Client: How does a binder cover a patch of aromatic and other hydrophobic side chains while also satisfying the positive charges beside it? That is the problem at this site on a DprA-like protein.

The target sequence is: MFYTGVGSRETPGHICELLTKVASKLARLGWVVRTGGAQGADEAFLAGCNGRTENFIPWNGFGSYGGVVPDLNRNWEYLQSVENVNPLIHKKETRNLDKYRGFWKLQARNVSQVLGLNLDTPSKFCILYAPTTSTGVSGGTNTAYQVAVQSGIPCFNLFDPAVVARFEKFVSE

The starting minibinder, 83 residues long, is: EEFDEEELELLKELLRLLARAVTNGEDLSWVAFQVAALESEVESPSVRKIFDLVFDFLAKKLRSGRTTLTEEDLEEILARVRR

Structure prediction before any mutation:
Amino acid sequence: MFYTGVGSRETPGHICELLTKVASKLARLGWVVRTGGAQGADEAFLAGCNGRTENFIPWNGFGSYGGVVPDLNRNWEYLQSVENVNPLIHKKETRNLDKYRGFWKLQARNVSQVLGLNLDTPSKFCILYAPTTSTGVSGGTNTAYQVAVQSGIPCFNLFDPAVVARFEKFVSE
Amino acid sequence: EEFDEEELELLKELLRLLARAVTNGEDLSWVAFQVAALESEVESPSVRKIFDLVFDFLAKKLRSGRTTLTEEDLEEILARVRR
């Protein structure tokens, strides 16, 4: 069974500690976390998952973790149907400009964090940390969030203290 | 289908979870998480199919903008499980 674990590179240390504990309990229960090997929240999930992960990276050598680079072109095309994402995703020229080379690959890889390597195995739920906005969440995490929402996948954002309290109770049980 | 004692206990726990969610007006997304977490204890394919059916029902309600589970929802879930 798969879940998505993502979030801001700026995720606070105490939230990272909780995410690691959550990942540890879910791994003991047989769950596989999908994440992306970035600093902050992604690393917190990887620290707790006991190797039970599908780590989707935007290019070989990203971070210090092993992982799989998905079909970025196929994933980018999928993002054309996803609303409330960064407007650059919907501009034709974005993939062709050197200044956006890292950006588009990171955004494209985020699709597989939610839907799997071939976009046919959606995660059961999504756990994340990012500040909320009027249409979603801030930063690059928003792309995974919007894919999850459009796919009907329940999302839990630890930016909300009520969500933090629920997961604190979960790990203590 | 006939369920053994362990399978029946898991199904009773699922029902208790859903009933409390209705009674207490619990957040629907959190109810879905609790169903998924309980499903991790399920080894039986038949019981897992029931949990998947319940989870899919809850996820569909979340997509439609619902925030809580009602008695009508619980009755619909029970009707679908019986099929």
């Amino acid at each position: 069974m798969f879940y998505t674990g993502v979030g801001s590179r700026e995720t606070p240390g105490h939230i990272c500690e909780l995410l690691t504990k959550v990942a540890s309990k879910l791994a003991r229960l047989g769950w596989v976390v999908r994440t992306g090997g970035a600093q902050g929240a992604d690393e917190a999930f990887l620290a707790g998952c006991n190797g039970r992960t599908e780590n989707f990276i935007p290019w070989n050598g990203f971070g210090s973790y092993g992982g799989v680079v998905p079909d970025l072109n196929r994933n980018w095309e999928y993002l054309q149907s996803v609303e409330n994402v960064n407007p650059l995703i919907h501009k034709k020229e974005t993939r062709n400009l050197d200044k956006y080379r890292g950006f588009w690959k990171l955004q494209a890889r985020n699709v597989s964090q939610v839907l799997g390597l071939n976009l046919d195995t959606p995660s059961k739920f999504c756990i994340l940390y990012a500040p909320t906005t009027s249409t979603g969440v801030s930063g690059g995490t928003n792309t995974a969030y919007q894919v999850a929402v459009q796919s009907g996948i329940p999302c839990f954002n630890l930016f909300d203290p009520a969500v933090v309290a629920r997961f604190e109770k979960f790990v203590s049980e | 289908e006939e369920f053994d004692e362990e399978e029946l206990e898991l199904l009773k726990e699922l029902l208790r979870l859903l009933a409390r969610a209705v009674t207490n007006g619990e957040d629907l997304s959190w109810v879905a998480f609790q169903v998924a977490a309980l499903e991790s204890e399920v080894e039986s394919p038949s019981v897992r199919k029931i949990f998947d059916l319940v989870f899919d029902f809850l996820a569909k309600k979340l997509r439609s903008g619902r925030t809580t589970l009602t008695e009508e929802d619980l009755e619909e879930i029970l009707a679908r499980v019986r099929r």

Consultant: The structures and outcomes here are all computed, not measured in an assay. At the start, the binder's second helix lays Trp30 and Phe33 against a cluster of target phenylalanines, while its third helix runs past target Gly152 and Pro154. Binder Asp27 forms a salt bridge with target Arg166, as do binder Glu39 and Asp52 with target Lys124. Each round edits the best design so far, the incumbent, and is judged against it.

Client: The first swap is Trp30 to Tyr. The tryptophan rests against target Phe156, Arg166 and Phe167. Is that likely to hurt the interaction?

Consultant: Yes, it is predicted to hurt badly, so Trp30 stays. The variant cannot be placed reliably on the target, leaving no new contacts to interpret. Tyrosine's smaller ring probably cannot cover the same surface.

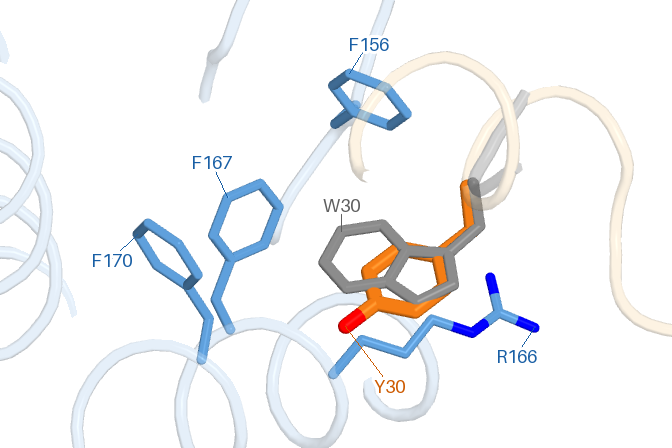
Trp30 to Tyr near target Phe156, Arg166, Phe167 and Phe170, with the old side chain gray, the new one orange and target residues blue. The close-ups each come from a single predicted structure, whose polar contacts are dashed; a bond that most other predictions lack is treated as absent in the text.

Client: Ala59, in the binder's third helix, only grazes target Gly152. What does Ala59 to Val do to binding?

Consultant: Predicted binding becomes stronger, and this variant is the new incumbent. Valine reaches target Pro154, although binder Leu62 loses its contact there. The branched side chain plausibly fills space beside the nonpolar proline ring.

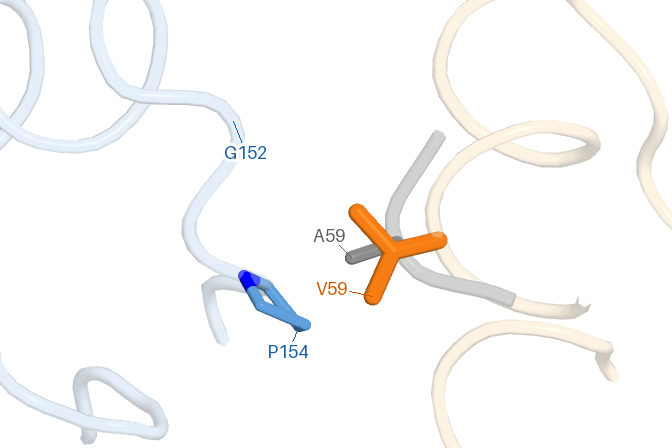
Ala59 to Val beside target Gly152 and Pro154.

Client: In that helix, Phe55 lies against target Lys124 and Pro154, while Leu62 now has no stable partner. Would Phe55 to His with Leu62 to Arg improve on the incumbent?

Consultant: No, the prediction is a large setback, and neither swap is kept. His55 only brushes target Lys124, and Arg62 finds no lasting contact. Lost packing or the added charge could be responsible, but this pair cannot separate them.

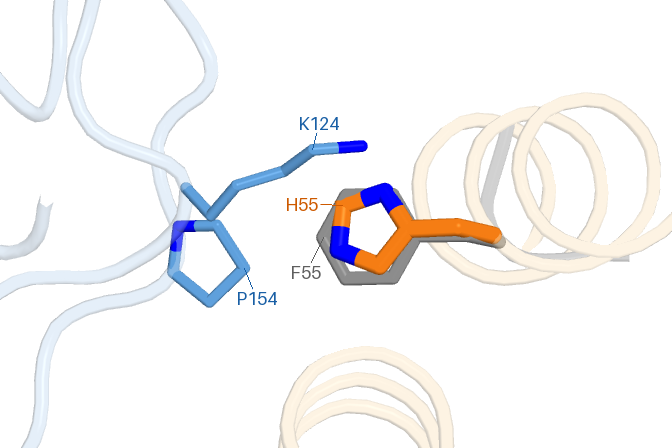
Phe55 to His beside target Lys124 and Pro154.

Client: Binder Asp27, in a loop, pairs with target Arg166, and Arg63, in the third helix, touches target Gly152. Tell me whether Asp27 to Ser with Arg63 to Lys gains or loses affinity.

Consultant: It loses predicted affinity, so the incumbent stands. Ser27 hardly reaches target Arg166, Lys63 keeps the Gly152 contact, and binder Trp30 loses a contact it has with target Phe170 in the incumbent. The missing salt bridge is a reasonable suspect, though the swaps come together.

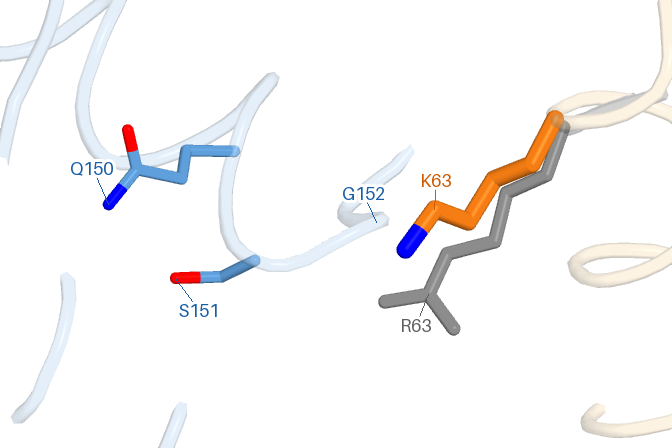
Arg63 to Lys near target Gln150, Ser151 and Gly152.

Client: Ala37, in the binder's second helix, scarcely meets target Trp31. Suppose someone swaps Ala37 to Ile. Is that an upgrade?

Consultant: Yes, a large predicted upgrade, and it is carried forward. Ile37 nestles against target Trp31, Phe125 and Phe170, and binder Ser40 gains a hydrogen bond to that tryptophan. Isoleucine seems to fill an aromatic-lined hollow that alanine's methyl group leaves mostly empty.

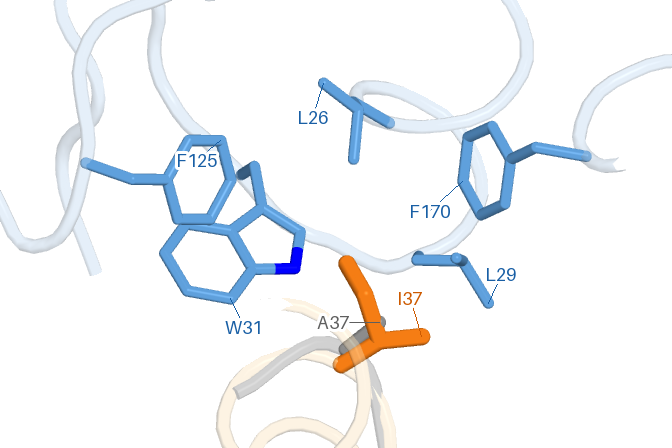
Ala37 to Ile among target Leu26, Leu29, Trp31, Phe125 and Phe170.

Client: Binder Phe33 contacts target Phe125, Phe156, Phe167 and Phe170, and binder Phe55 still meets target Lys124 and Pro154. Is Phe33 to Ser with Phe55 to Glu likely to hurt?

Consultant: Yes, the expected damage is severe, and both swaps are dropped. No trustworthy arrangement of the complex emerges. Putting a small polar group among four aromatic rings probably costs much hydrophobic burial, but Glu55 may share the blame.

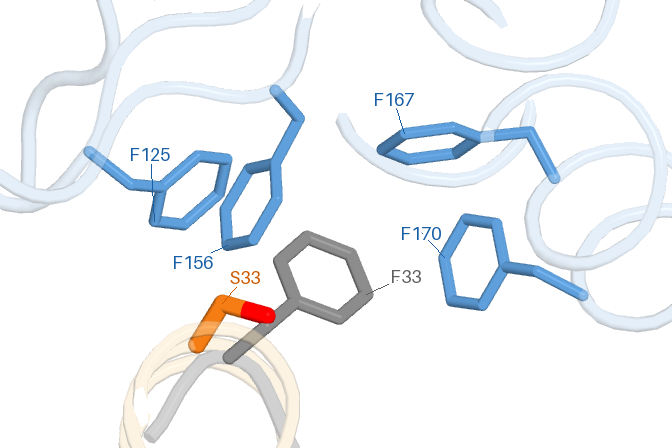
Phe33 to Ser with target Phe125, Phe156, Phe167 and Phe170.

Client: What consequence does Arg63 to Lys have by itself, where the arginine touches target Gly152?

Consultant: Essentially none for predicted binding, so the incumbent remains. Lysine keeps the charge and the contact, while target Pro154 trades binder Phe55 and Val59 for Leu62. This points toward Asp27 to Ser as the trouble in round four, although the surrounding design differs.

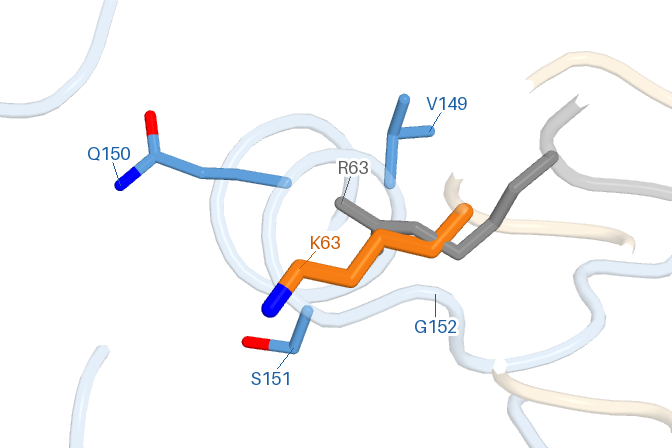
Arg63 to Lys alongside target Val149, Gln150, Ser151 and Gly152.

Client: Would Ile50 to Val with Phe55 to Tyr improve our hit? Both sit in the third helix, where Ile50 has no regular target contact and Phe55 leans on target Lys124 and Pro154.

Consultant: No, it is modelled as a lateral change and is not adopted. Val50 stays out of contact. Tyr55 lies against target Lys124 and hydrogen bonds to its backbone but leaves Pro154, so the gain and loss may cancel.

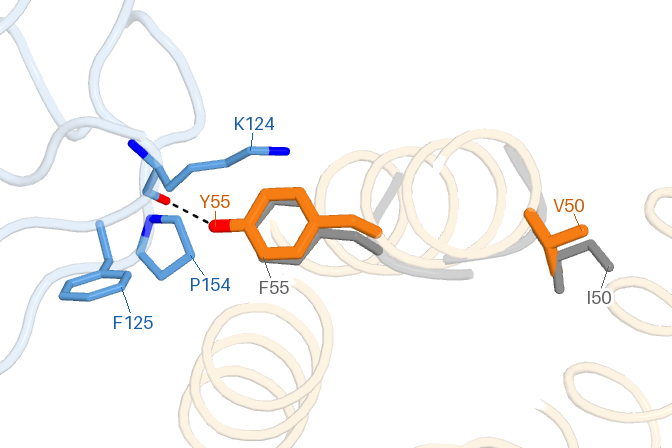
Phe55 to Tyr and Ile50 to Val, with target Lys124, Phe125 and Pro154.

Client: Does Phe55 to His with Arg63 to Lys gain or lose affinity? The phenylalanine still touches target Lys124 and Pro154, and the arginine target Gly152.

Consultant: It gains predicted affinity, and both swaps enter the incumbent. His55 rests on target Lys124, and Lys63 on target Ser151 and Gly152. Binder Ser29 and Ala32 now reach target Pro154, and binder Leu62 reaches Gly152. In exchange, binder Val59 leaves the proline, Ser40 loses its hydrogen bond, and Asp27 keeps only its salt bridge.

The binder appears to settle differently. Since Lys63 alone changes little, histidine probably matters, perhaps jointly with lysine. Its poor showing in round three may reflect the accompanying Arg62 or the absence of Ile37.

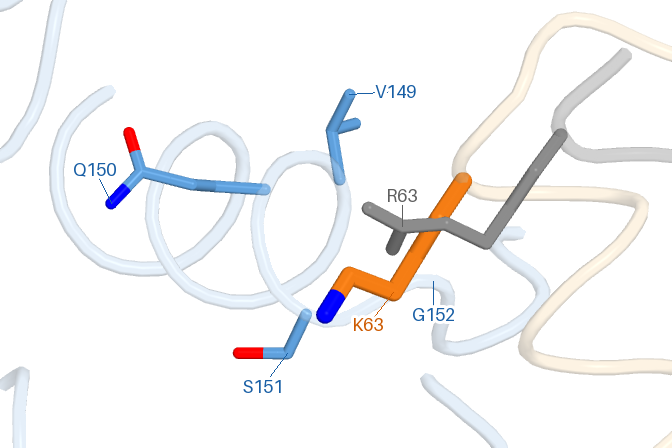
Arg63 to Lys with the target stretch from Val149 to Gly152.

Client: Suppose Ile37 goes to Phe, where the isoleucine meets target Trp31, Phe125 and Phe170. Would that be an upgrade?

Consultant: No, a computed downgrade, so Ile37 stays. Phe37 keeps target Phe170 but exchanges Trp31 and Phe125 for target Leu26 and Leu29. Binder Ala36 gains contact with target Lys124, and binder Ser40 regains its hydrogen bond. With isoleucine ahead of both alanine and phenylalanine, shape seems to matter more than sheer bulk.

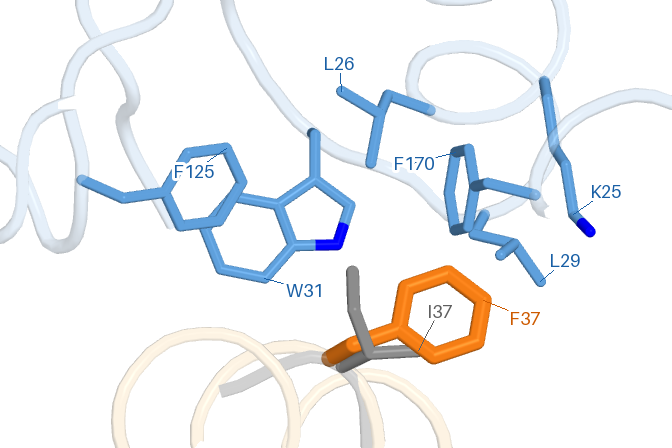
Ile37 to Phe among target Leu26, Leu29, Trp31, Phe125 and Phe170.

Client: Arg48, in the binder's third helix, just skims target Met1. Is Arg48 to Lys likely to hurt?

Consultant: No, the modelled interaction stays about the same, and the incumbent holds. Lysine skims Met1 too, and exchanging positive side chains at the fringe presumably alters little.

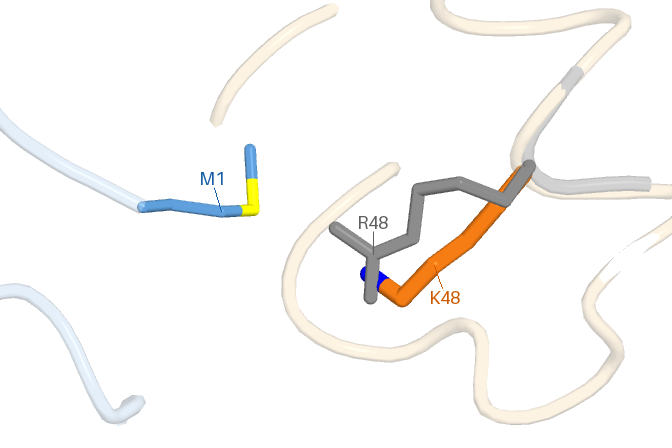
Arg48 to Lys near target Met1.

Client: What do Ser29 to Ala and Ser44 to Gly do together? Ser29, in the second helix, touches target Pro154 and Phe156, while Ser44 sits in a binder loop without a consistent partner.

Consultant: Predicted binding is practically unchanged, and neither is retained. Ala29 makes the same contacts, and Gly44 adds none. The serine hydroxyl at position 29 looks dispensable.

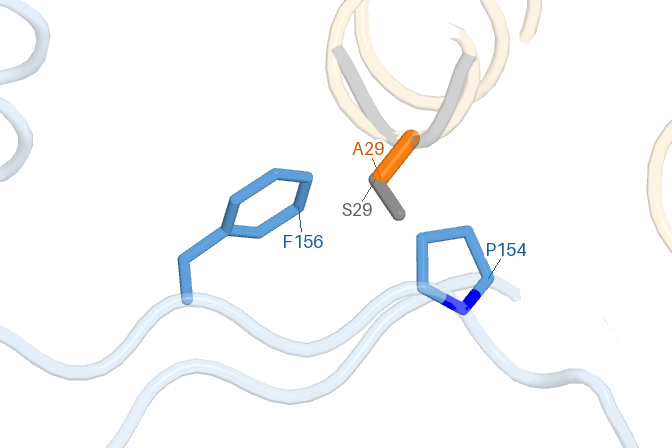
Ser29 to Ala beside target Pro154 and Phe156.

Client: In the third helix, Leu62 now lies against target Gly152 and Pro154, while Ser64 has no firm target contact. Would Leu62 to Ala with Ser64 to Lys improve on the incumbent?

Consultant: No, it is a predicted setback and is discarded. Neither new residue engages the target. Binder Val59 regains target Pro154, but binder Ser29 and Ala32 lose it, and binder Lys63 leaves target Ser151. Shortening the leucine may loosen this edge, though the pair alone cannot establish that.

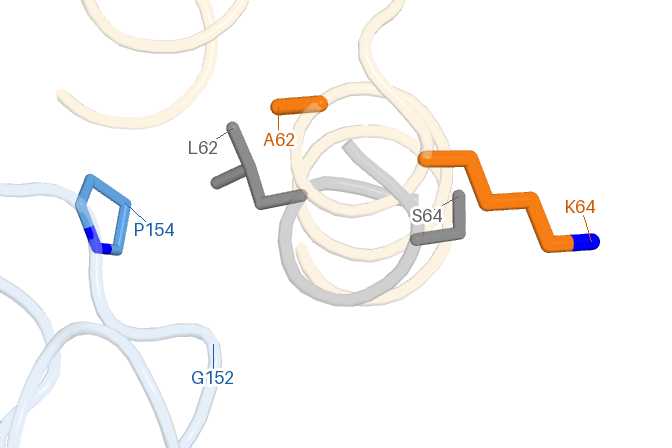
Leu62 to Ala and Ser64 to Lys, with target Gly152 and Pro154.

Client: Tell me whether Leu62 to Ala alone gains or loses affinity, starting from the same contacts with target Gly152 and Pro154.

Consultant: It loses affinity in the prediction, so Leu62 stays. Alanine falls out of contact, and the same neighboring shifts recur without Lys64. Leucine's reach probably helps hold the binder against this target loop.

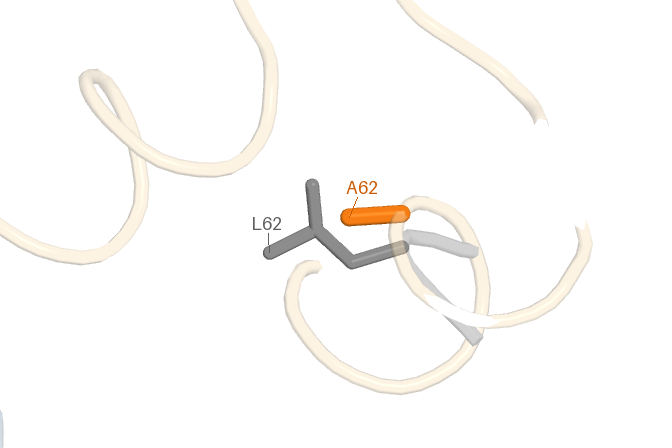
Leu62 to Ala, with the old binder laid onto the new pose and no target residue close enough to draw.

Client: Suppose someone swaps Arg48 to Gln and Lys63 to Gln. The arginine grazes target Met1, and the lysine touches target Ser151 and Gly152. Is that an upgrade?

Consultant: No, it is predicted to be more of a wash, leaving the incumbent in place. Gln48 still grazes Met1. Gln63 keeps both contacts and adds a hydrogen bond to the backbone of target Gln150. Neither positive charge seems essential, and the contacts do not explain why the extra bond brings no net gain.

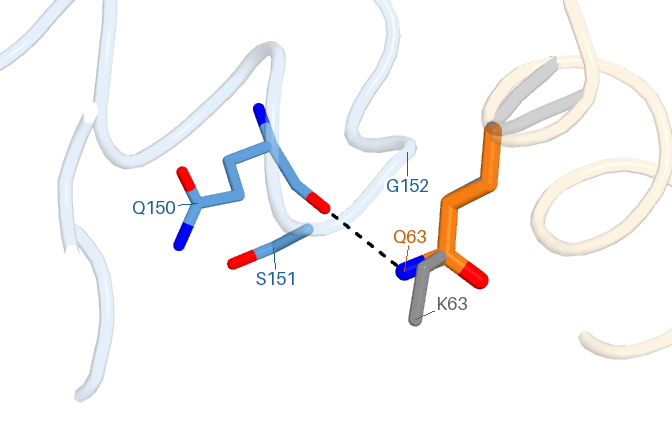
Lys63 to Gln near target Gln150, Ser151 and Gly152.

Client: Is Ser29 to Ala with Phe57 to Tyr likely to hurt? Ser29 meets target Pro154 and Phe156, while Phe57, in the binder's third helix, has no sustained target contact.

Consultant: No, the interaction is expected to stay much the same, and the incumbent is kept. Ala29 preserves both contacts and Tyr57 stays off the interface, which probably explains the tolerance.

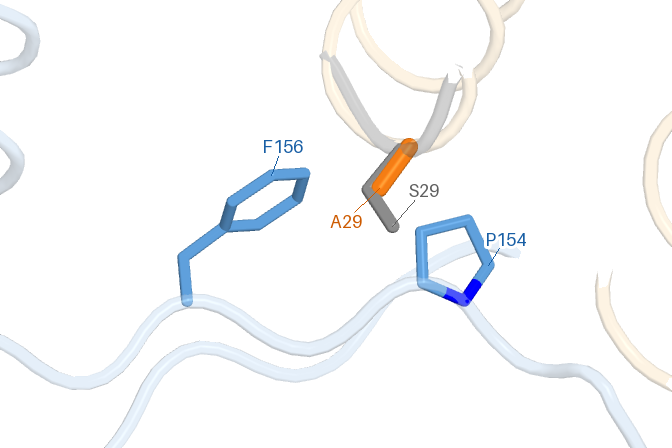
Ser29 to Ala with target Pro154 and Phe156.

Client: Which design comes out best overall?

Consultant: The incumbent from round nine, which carries Ala37 to Ile, Phe55 to His, Ala59 to Val and Arg63 to Lys. Its predicted binding is far better than the starting design's, and its interface is modelled with confidence.

Its sequence is: EEFDEEELELLKELLRLLARAVTNGEDLSWVAFQVAILESEVESPSVRKIFDLVHDFLVKKLKSGRTTLTEEDLEEILARVRR

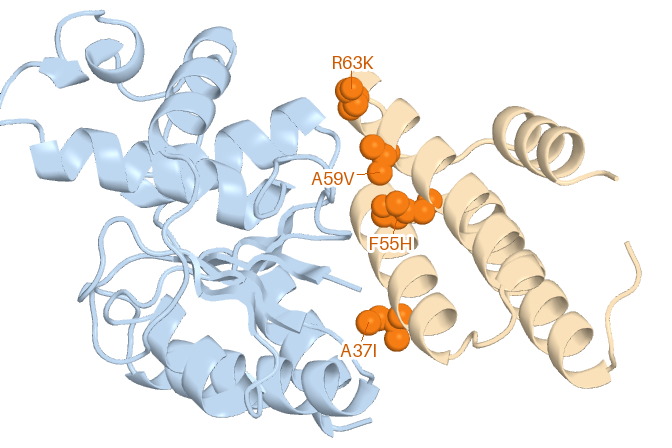
The whole final complex, with the target pale blue, the binder pale orange and side chains that differ from the start as orange spheres.

Client: What does this target want from a binder, then?

Consultant: The predictions favor a hydrophobic center on the binder's second helix: large aromatics at Trp30 and Phe33 against the target's phenylalanines, and a branched aliphatic, Ile37, against target Trp31, Phe125 and Phe170. Around it, they favor keeping acidic partners for the target's charges, with Asp27 facing target Arg166. Glu39 and Asp52 pair with target Lys124, though no swap tests them.

On the third helix, they favor nonpolar Val59 and Leu62 along the target loop bearing Gly152 and Pro154, and His55 in the company of Ile37, Leu62 and Lys63. Binder position 29 accepts serine or alanine, and positions 48 and 63 tolerate several long polar side chains.

The changes to avoid, by these predictions, are tyrosine at 30, alanine or phenylalanine at 37, and alanine at 62. Ser27, Ser33, Glu55 and Arg62 are also suspect, though each appears only in a paired swap. An added hydrogen bond at the rim need not improve predicted binding, while the largest gain comes from fitting a nonpolar side chain to the aromatic patch.